# Interface edits in an antibody Fv against a Dorylaimia PDZ domain-containing protein

Target sequence: MSTTETVTVRMSRSDPSTIWGFRLHGGKEFSTPLVISKVTERSLSERAGLKEGDQVVSISGRSAASMFHKEAQEAIFACGDNVELVVQRY

Starting Fv: VH: DVQLQESGPGLVKPSQSLSLTCTVTGYSSTISVDINWIRQFPGNKLEWMGYIDVFLTIDYNPSLKSRISITRDTSKNQFFLQLNSVTTEDTATYYCAIIYYKDNYWGQGTLVTVSA VL: DIVLTQSPTIMSVSPGEKVTLTCSASSSKVGSQMYWYQQKPGSSPKVWIYSTSNLASGVPARFSGSGSGTSYSLTISSMEAEDAASYFCLQETISSLTFGGGTKLELK

The target is a PDZ domain-containing protein from Dorylaimia, possibly a single domain of it. The site spans strand residues Phe22 to His25, Ser37 and Lys38, loop residues Ile19 and Gly21, and helical segments bearing Glu29, Phe30, His69, Lys70, Gln73, Ile76 and Phe77.

All structures and outcomes here are computed predictions, untested by experiment. Binder residues are marked HC (heavy chain) or LC (light chain), and unmarked residues belong to the target. Numbering is sequential along each chain.

## CDR-H1 and CDR-L3

Design 1, HC V33Y, leaves predicted affinity about unchanged. HC Val33 has no stable target contact, whereas the tyrosine rests against Lys70. However, Lys70 loses its hydrogen bond to HC Tyr27 and its salt bridge to HC Asp103, so gain and loss may cancel. The starting Fv remains the running best.

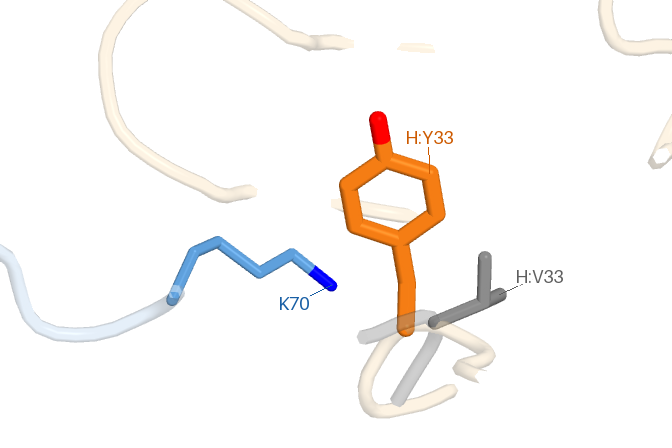
HC V33Y beside Lys70, with the old side chain gray, the new one orange and the target blue. These views use one predicted model apiece and draw its polar contacts as dashes; some don't hold up in repeat predictions, and the text doesn't count them.

Design 2 combines HC V33Y with LC I94K and comes out ahead in the prediction, becoming the running best. The tyrosine again replaces the earlier partners of Lys70, now adding a hydrogen bond. LC Ile94 lies against Ser37, while the lysine only grazes Ser37, Lys38 and Glu52. Since HC V33Y alone is neutral, the lysine appears to contribute, although its sparse contacts do not show how.

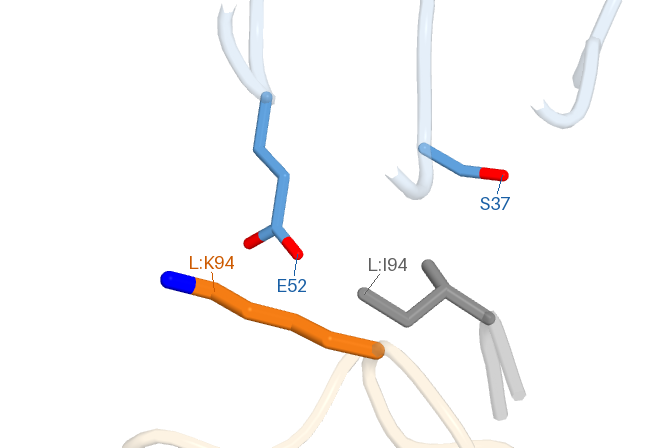
LC I94K with Ser37 and Glu52.

## CDR-H2 and its neighbours along the target strands

Design 3, HC T57V, is predicted to bind more tightly and is carried forward. The threonine hydrogen-bonds to the Phe22 backbone and touches Lys38. Valine, similar in shape but nonpolar, gives up that bond and nestles against Gly21, Phe22 and Lys38. Close packing seems to be worth more here than the hydroxyl.

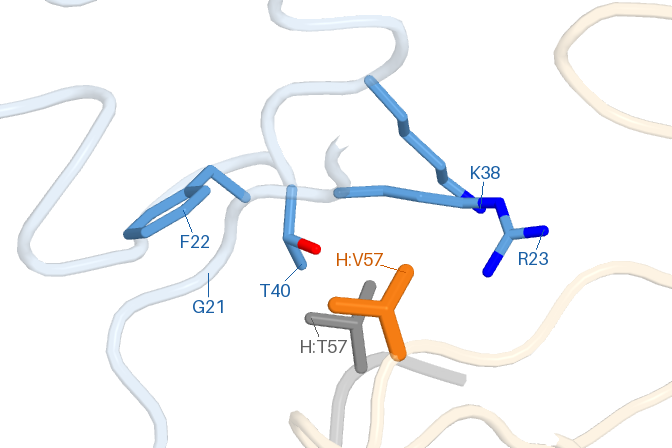
HC T57V among Gly21, Phe22, Arg23, Lys38 and Thr40.

Design 4 pairs HC I58L with LC E92L, and predicted affinity decreases. HC Leu58 preserves the backbone hydrogen bond to Lys38, but LC Leu92 loses the glutamate's salt bridge to Arg23 and its contact with His25. Removing that charge partner is a plausible cause, though HC Asp59 also loses its packing against Lys38. Neither edit is kept.

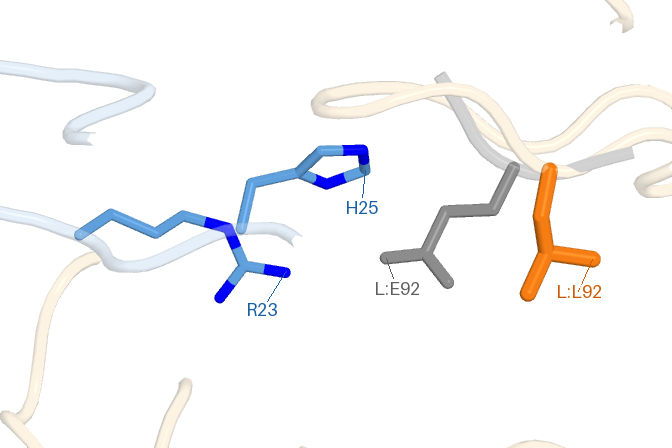
LC E92L with Arg23 and His25.

Design 5, HC S32Y with HC D53Y, is predicted to bind much more weakly. The backbone hydrogen bond from HC position 32 moves from Lys70 to Gln73. HC Tyr53 lies along Phe22, Arg23 and Leu24 and hydrogen-bonds to Gln73 and the Leu24 backbone. Yet Arg23 loses both its salt bridge to HC Asp53 and its hydrogen bond to HC Tyr51, which may outweigh those gains.

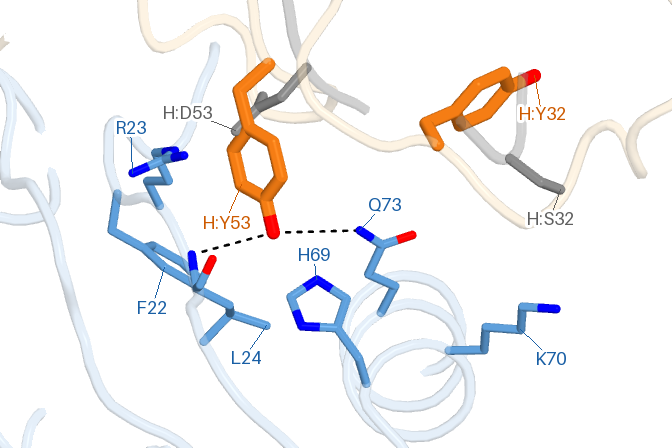
HC D53Y and HC S32Y near Phe22 to Leu24, His69, Lys70 and Gln73.

Design 6 carries HC D53W alone and underperforms greatly in silico. Tryptophan covers Phe22, Arg23 and Leu24, but the salt bridge disappears, the binder shifts and HC Phe55 leaves Leu24. Both added bulk and lost charge could be responsible.

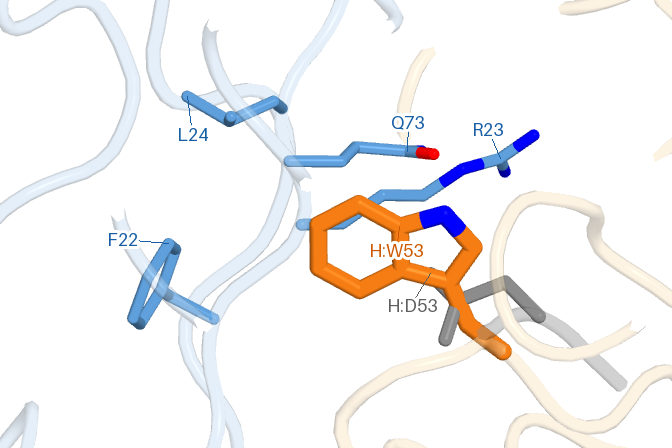
HC D53W with Phe22, Arg23, Leu24 and Gln73.

With HC D53Y and HC I58R, design 7 comes out far behind in the prediction. The tyrosine trades the Arg23 salt bridge for hydrogen bonds to His69, Gln73 and the Leu24 backbone. HC Arg58 loses the backbone bond to Lys38 and scarcely reaches that residue. The pair also makes the loop more positive, which probably suits this basic patch poorly.

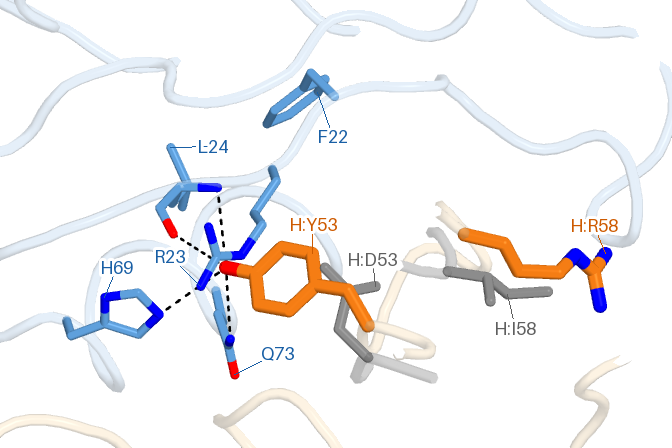
HC D53Y and HC I58R with Phe22 to Leu24, His69 and Gln73.

Design 8 introduces HC F55V and HC D59Q, and predicted affinity decreases sharply. In the running best, HC Phe55 sits between strand and helix against Phe22, Leu24, Gln73, Ile76 and Phe77, while HC Asp59 forms a salt bridge with Lys38. The edited Fv cannot be placed reliably on the target, so its contacts are unknown. A smaller side chain and a lost charge could weaken both anchors.

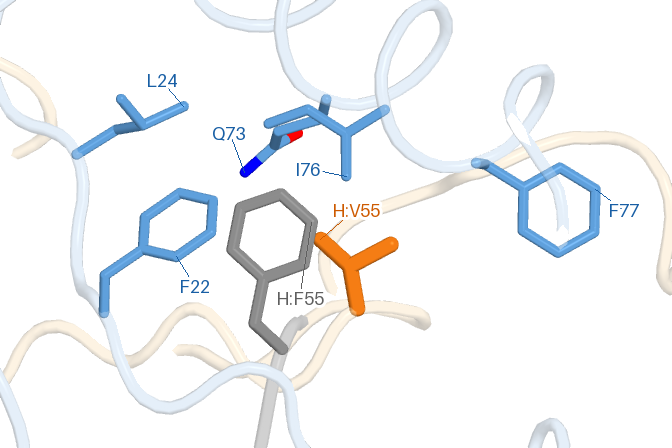
HC F55V with Phe22, Leu24, Gln73, Ile76 and Phe77.

Design 9, HC D53Q, probably underperforms in silico. Glutamine exchanges the Arg23 salt bridge for a hydrogen bond to the Leu24 backbone and contact with Gln73. The binder moves, and HC Asp34 also loses its bridge to Arg23. Although this result is less certain, every neutral replacement of HC Asp53 points toward a role for its charge.

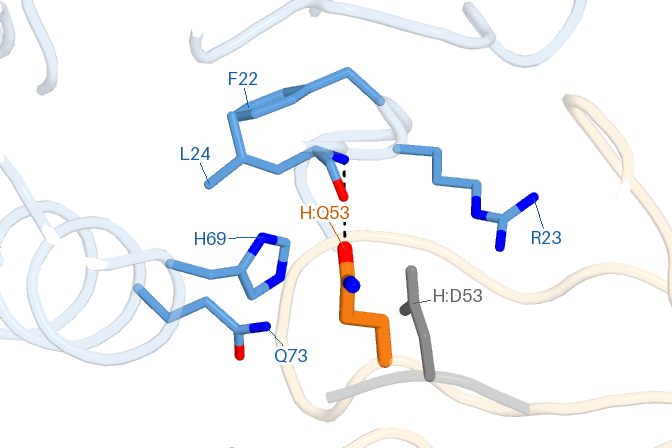
HC D53Q near Phe22 to Leu24, His69 and Gln73.

In design 10, the combination of HC F55M and HC Y101R is predicted to be harmful. Methionine retains Phe22, Ile76 and Phe77 but misses Leu24 and Gln73. HC Arg101 touches Glu29 and Phe30, as the tyrosine does. Poorer filling of the groove is a likely contributor, but the two edits cannot be separated.

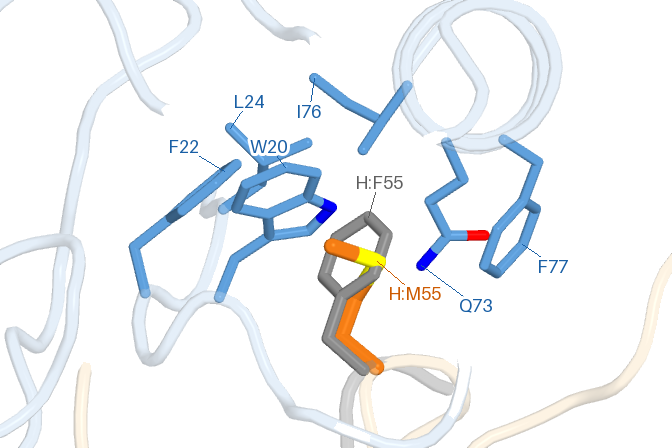
HC F55M amid Trp20, Phe22, Leu24, Gln73, Ile76 and Phe77.

Design 11, HC V57T with HC I58H, is predicted to bind far more weakly. Threonine recovers its bond to the Phe22 backbone at the expense of valine's packing, and histidine loses the backbone bond to Lys38. The reversal of design 3 presumably explains part of the drop, and altered seating of the loop may add to it.

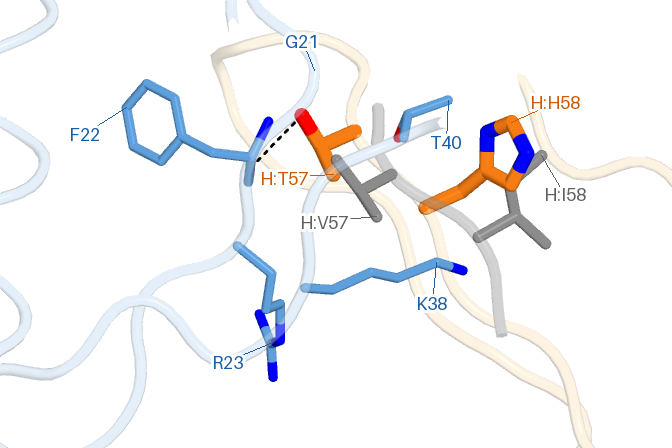
HC V57T and HC I58H with Gly21 to Arg23, Lys38 and Thr40.

Design 12 makes HC F55L and HC I58P and falls far behind in the prediction. Leucine, like methionine, fails to reach Leu24 and Gln73. Proline, which has no backbone NH and restricts loop geometry, loses the bond to Lys38. A new salt bridge from HC Asp59 to Arg23 apparently cannot compensate, and design 3 remains the running best.

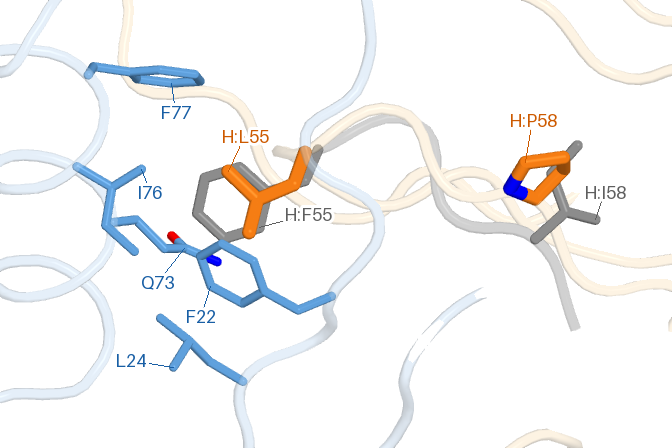
HC F55L and HC I58P with Phe22, Leu24, Gln73, Ile76 and Phe77.

## CDR-H3 and the surrounding loops

Design 13 combines HC V54A with HC Y101L, and predicted affinity increases greatly, making it the running best. Alanine only brushes Gln73 and Phe77, which valine contacts more fully, while leucine takes over the tyrosine's contacts with Glu29 and Phe30. HC Ser32 gains hydrogen bonds to Lys70 and Gln73, and LC Lys94 meets His25 while losing a salt bridge to Glu52. The smaller side chains may let the Fv settle differently.

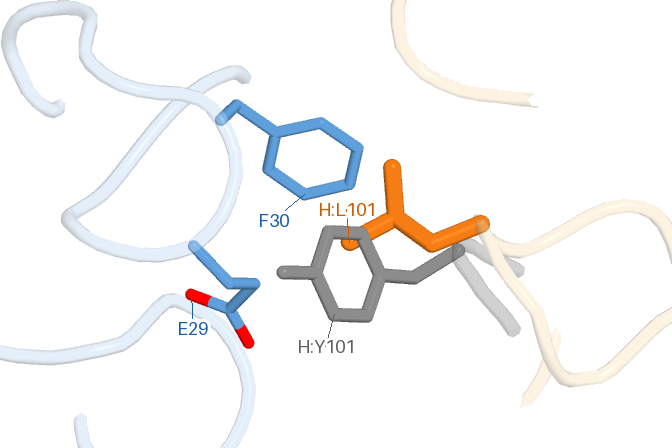
HC Y101L beside Glu29 and Phe30.

Design 14, HC F55M with LC E92R, strongly underperforms in silico. Of the phenylalanine's partners, methionine keeps only Phe22 and Phe77. LC Glu92 is by now a marginal contact, but arginine there puts a positive charge near Arg23. Lost packing and repulsion may both contribute.

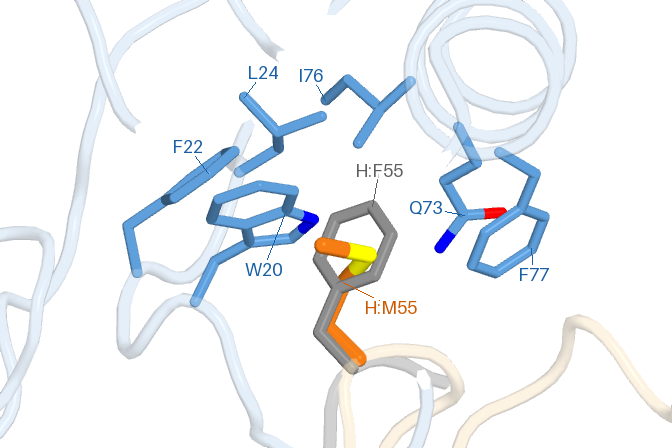
HC F55M with Trp20, Phe22, Leu24, Gln73, Ile76 and Phe77.

Design 15, the reversion HC L101Y, is predicted to bind more weakly. Tyrosine touches Phe30 but not Glu29, HC Tyr100 also loses its packing against Glu29, and HC Ser32 loses a hydrogen bond to Lys70. This isolates a benefit of leucine when HC Ala54 is present, without establishing the alanine's own share.

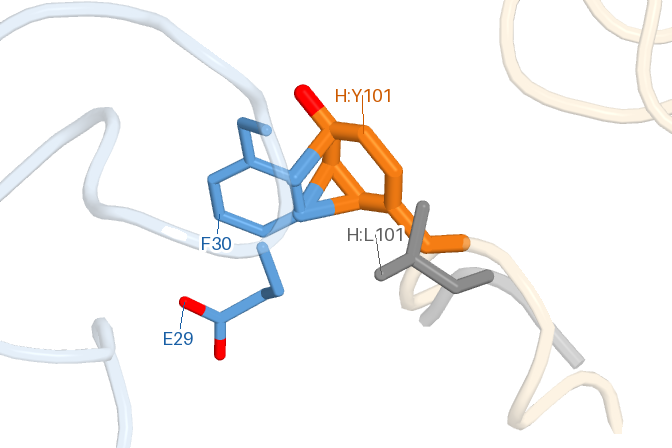
HC L101Y beside Glu29 and Phe30.

HC Y100V, in design 16, is predicted to be harmful. The tyrosine hydrogen-bonds to Glu29 and lies against Glu29, Phe30 and Lys70, whereas valine reaches only Phe30. Spanning these helical segments seems to require the longer, polar-tipped ring.

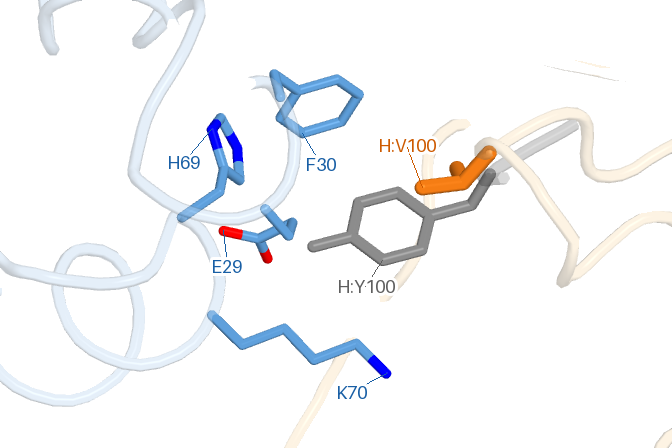
HC Y100V with Glu29, Phe30, His69 and Lys70.

In design 17, LC K94H is predicted to be harmless but brings no clear gain and is not kept. Histidine preserves the contacts with His25 and Ser37 and adds a backbone hydrogen bond to Arg23. A full positive charge therefore appears unnecessary here.

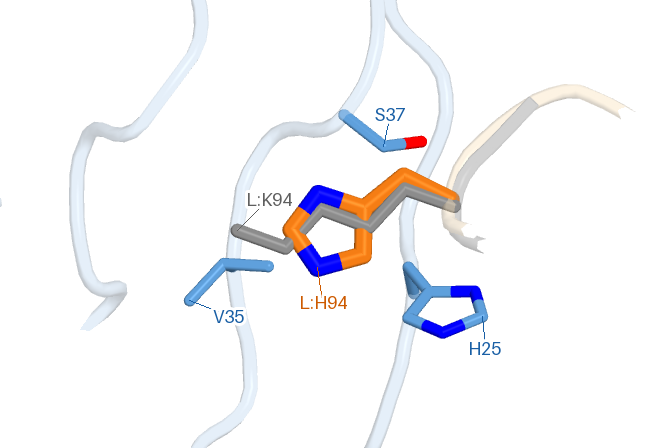
LC K94H with His25, Val35 and Ser37.

Design 18, HC I58L with HC L101I, comes out far behind in the prediction. HC Leu58 still bonds through its backbone to Lys38, and HC Ile101 still touches Glu29 and Phe30, although HC Ser32 loses a hydrogen bond to Lys70. These contacts do not explain so large a drop; side-chain branching may matter at either position.

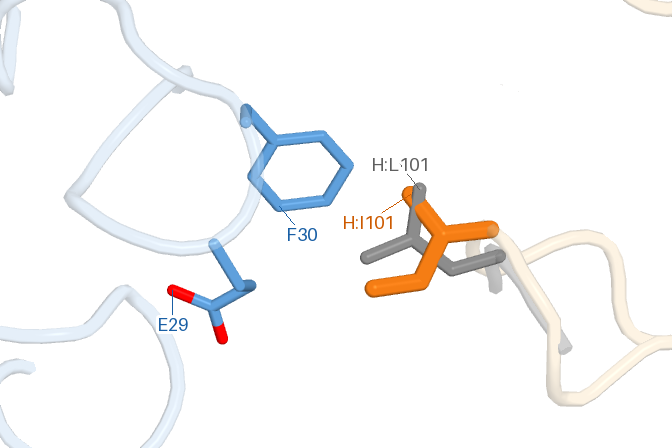
HC L101I beside Glu29 and Phe30.

## The whole interface

The overall best is design 13, which is predicted to bind far more tightly than the starting Fv and has a confidently modelled interface. It carries HC V33Y, HC V54A, HC T57V, HC Y101L and LC I94K.

Final Fv: VH: DVQLQESGPGLVKPSQSLSLTCTVTGYSSTISYDINWIRQFPGNKLEWMGYIDAFLVIDYNPSLKSRISITRDTSKNQFFLQLNSVTTEDTATYYCAIIYLKDNYWGQGTLVTVSA VL: DIVLTQSPTIMSVSPGEKVTLTCSASSSKVGSQMYWYQQKPGSSPKVWIYSTSNLASGVPARFSGSGSGTSYSLTISSMEAEDAASYFCLQETKSSLTFGGGTKLELK

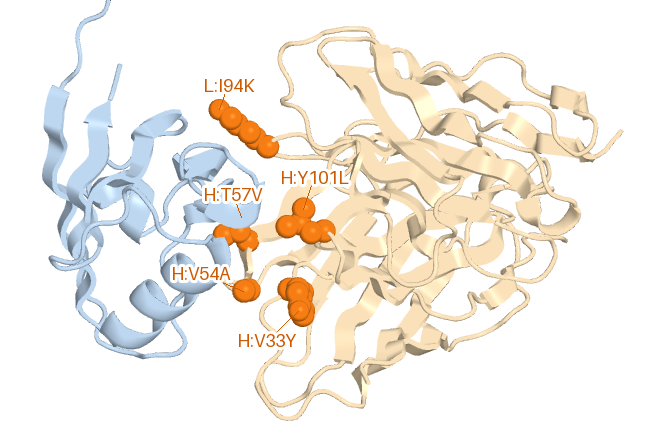
The final complex, with the target pale blue, the binder pale orange and side chains that differ from the start as orange spheres.

The predictions favor an aromatic ring at HC 55 to fill the groove between strand and helix, flanked by acidic partners for the target's basic residues: HC Asp53 and HC Asp34 for Arg23, and HC Asp59 for Lys38. They prefer nonpolar valine at HC 57, and HC Tyr100 with HC Leu101 over Glu29 and Phe30. HC Tyr33 and HC Ala54 are supported only in combination with other edits, and LC 94 accepts lysine or histidine.

The predictions argue against bulky neutral residues at HC 53, even when these add contacts, and against shortening HC Tyr100. Aliphatic replacements at HC 55, replacements of HC Ile58, and leucine or arginine at LC 92 also look best avoided, although that evidence comes entirely from paired edits.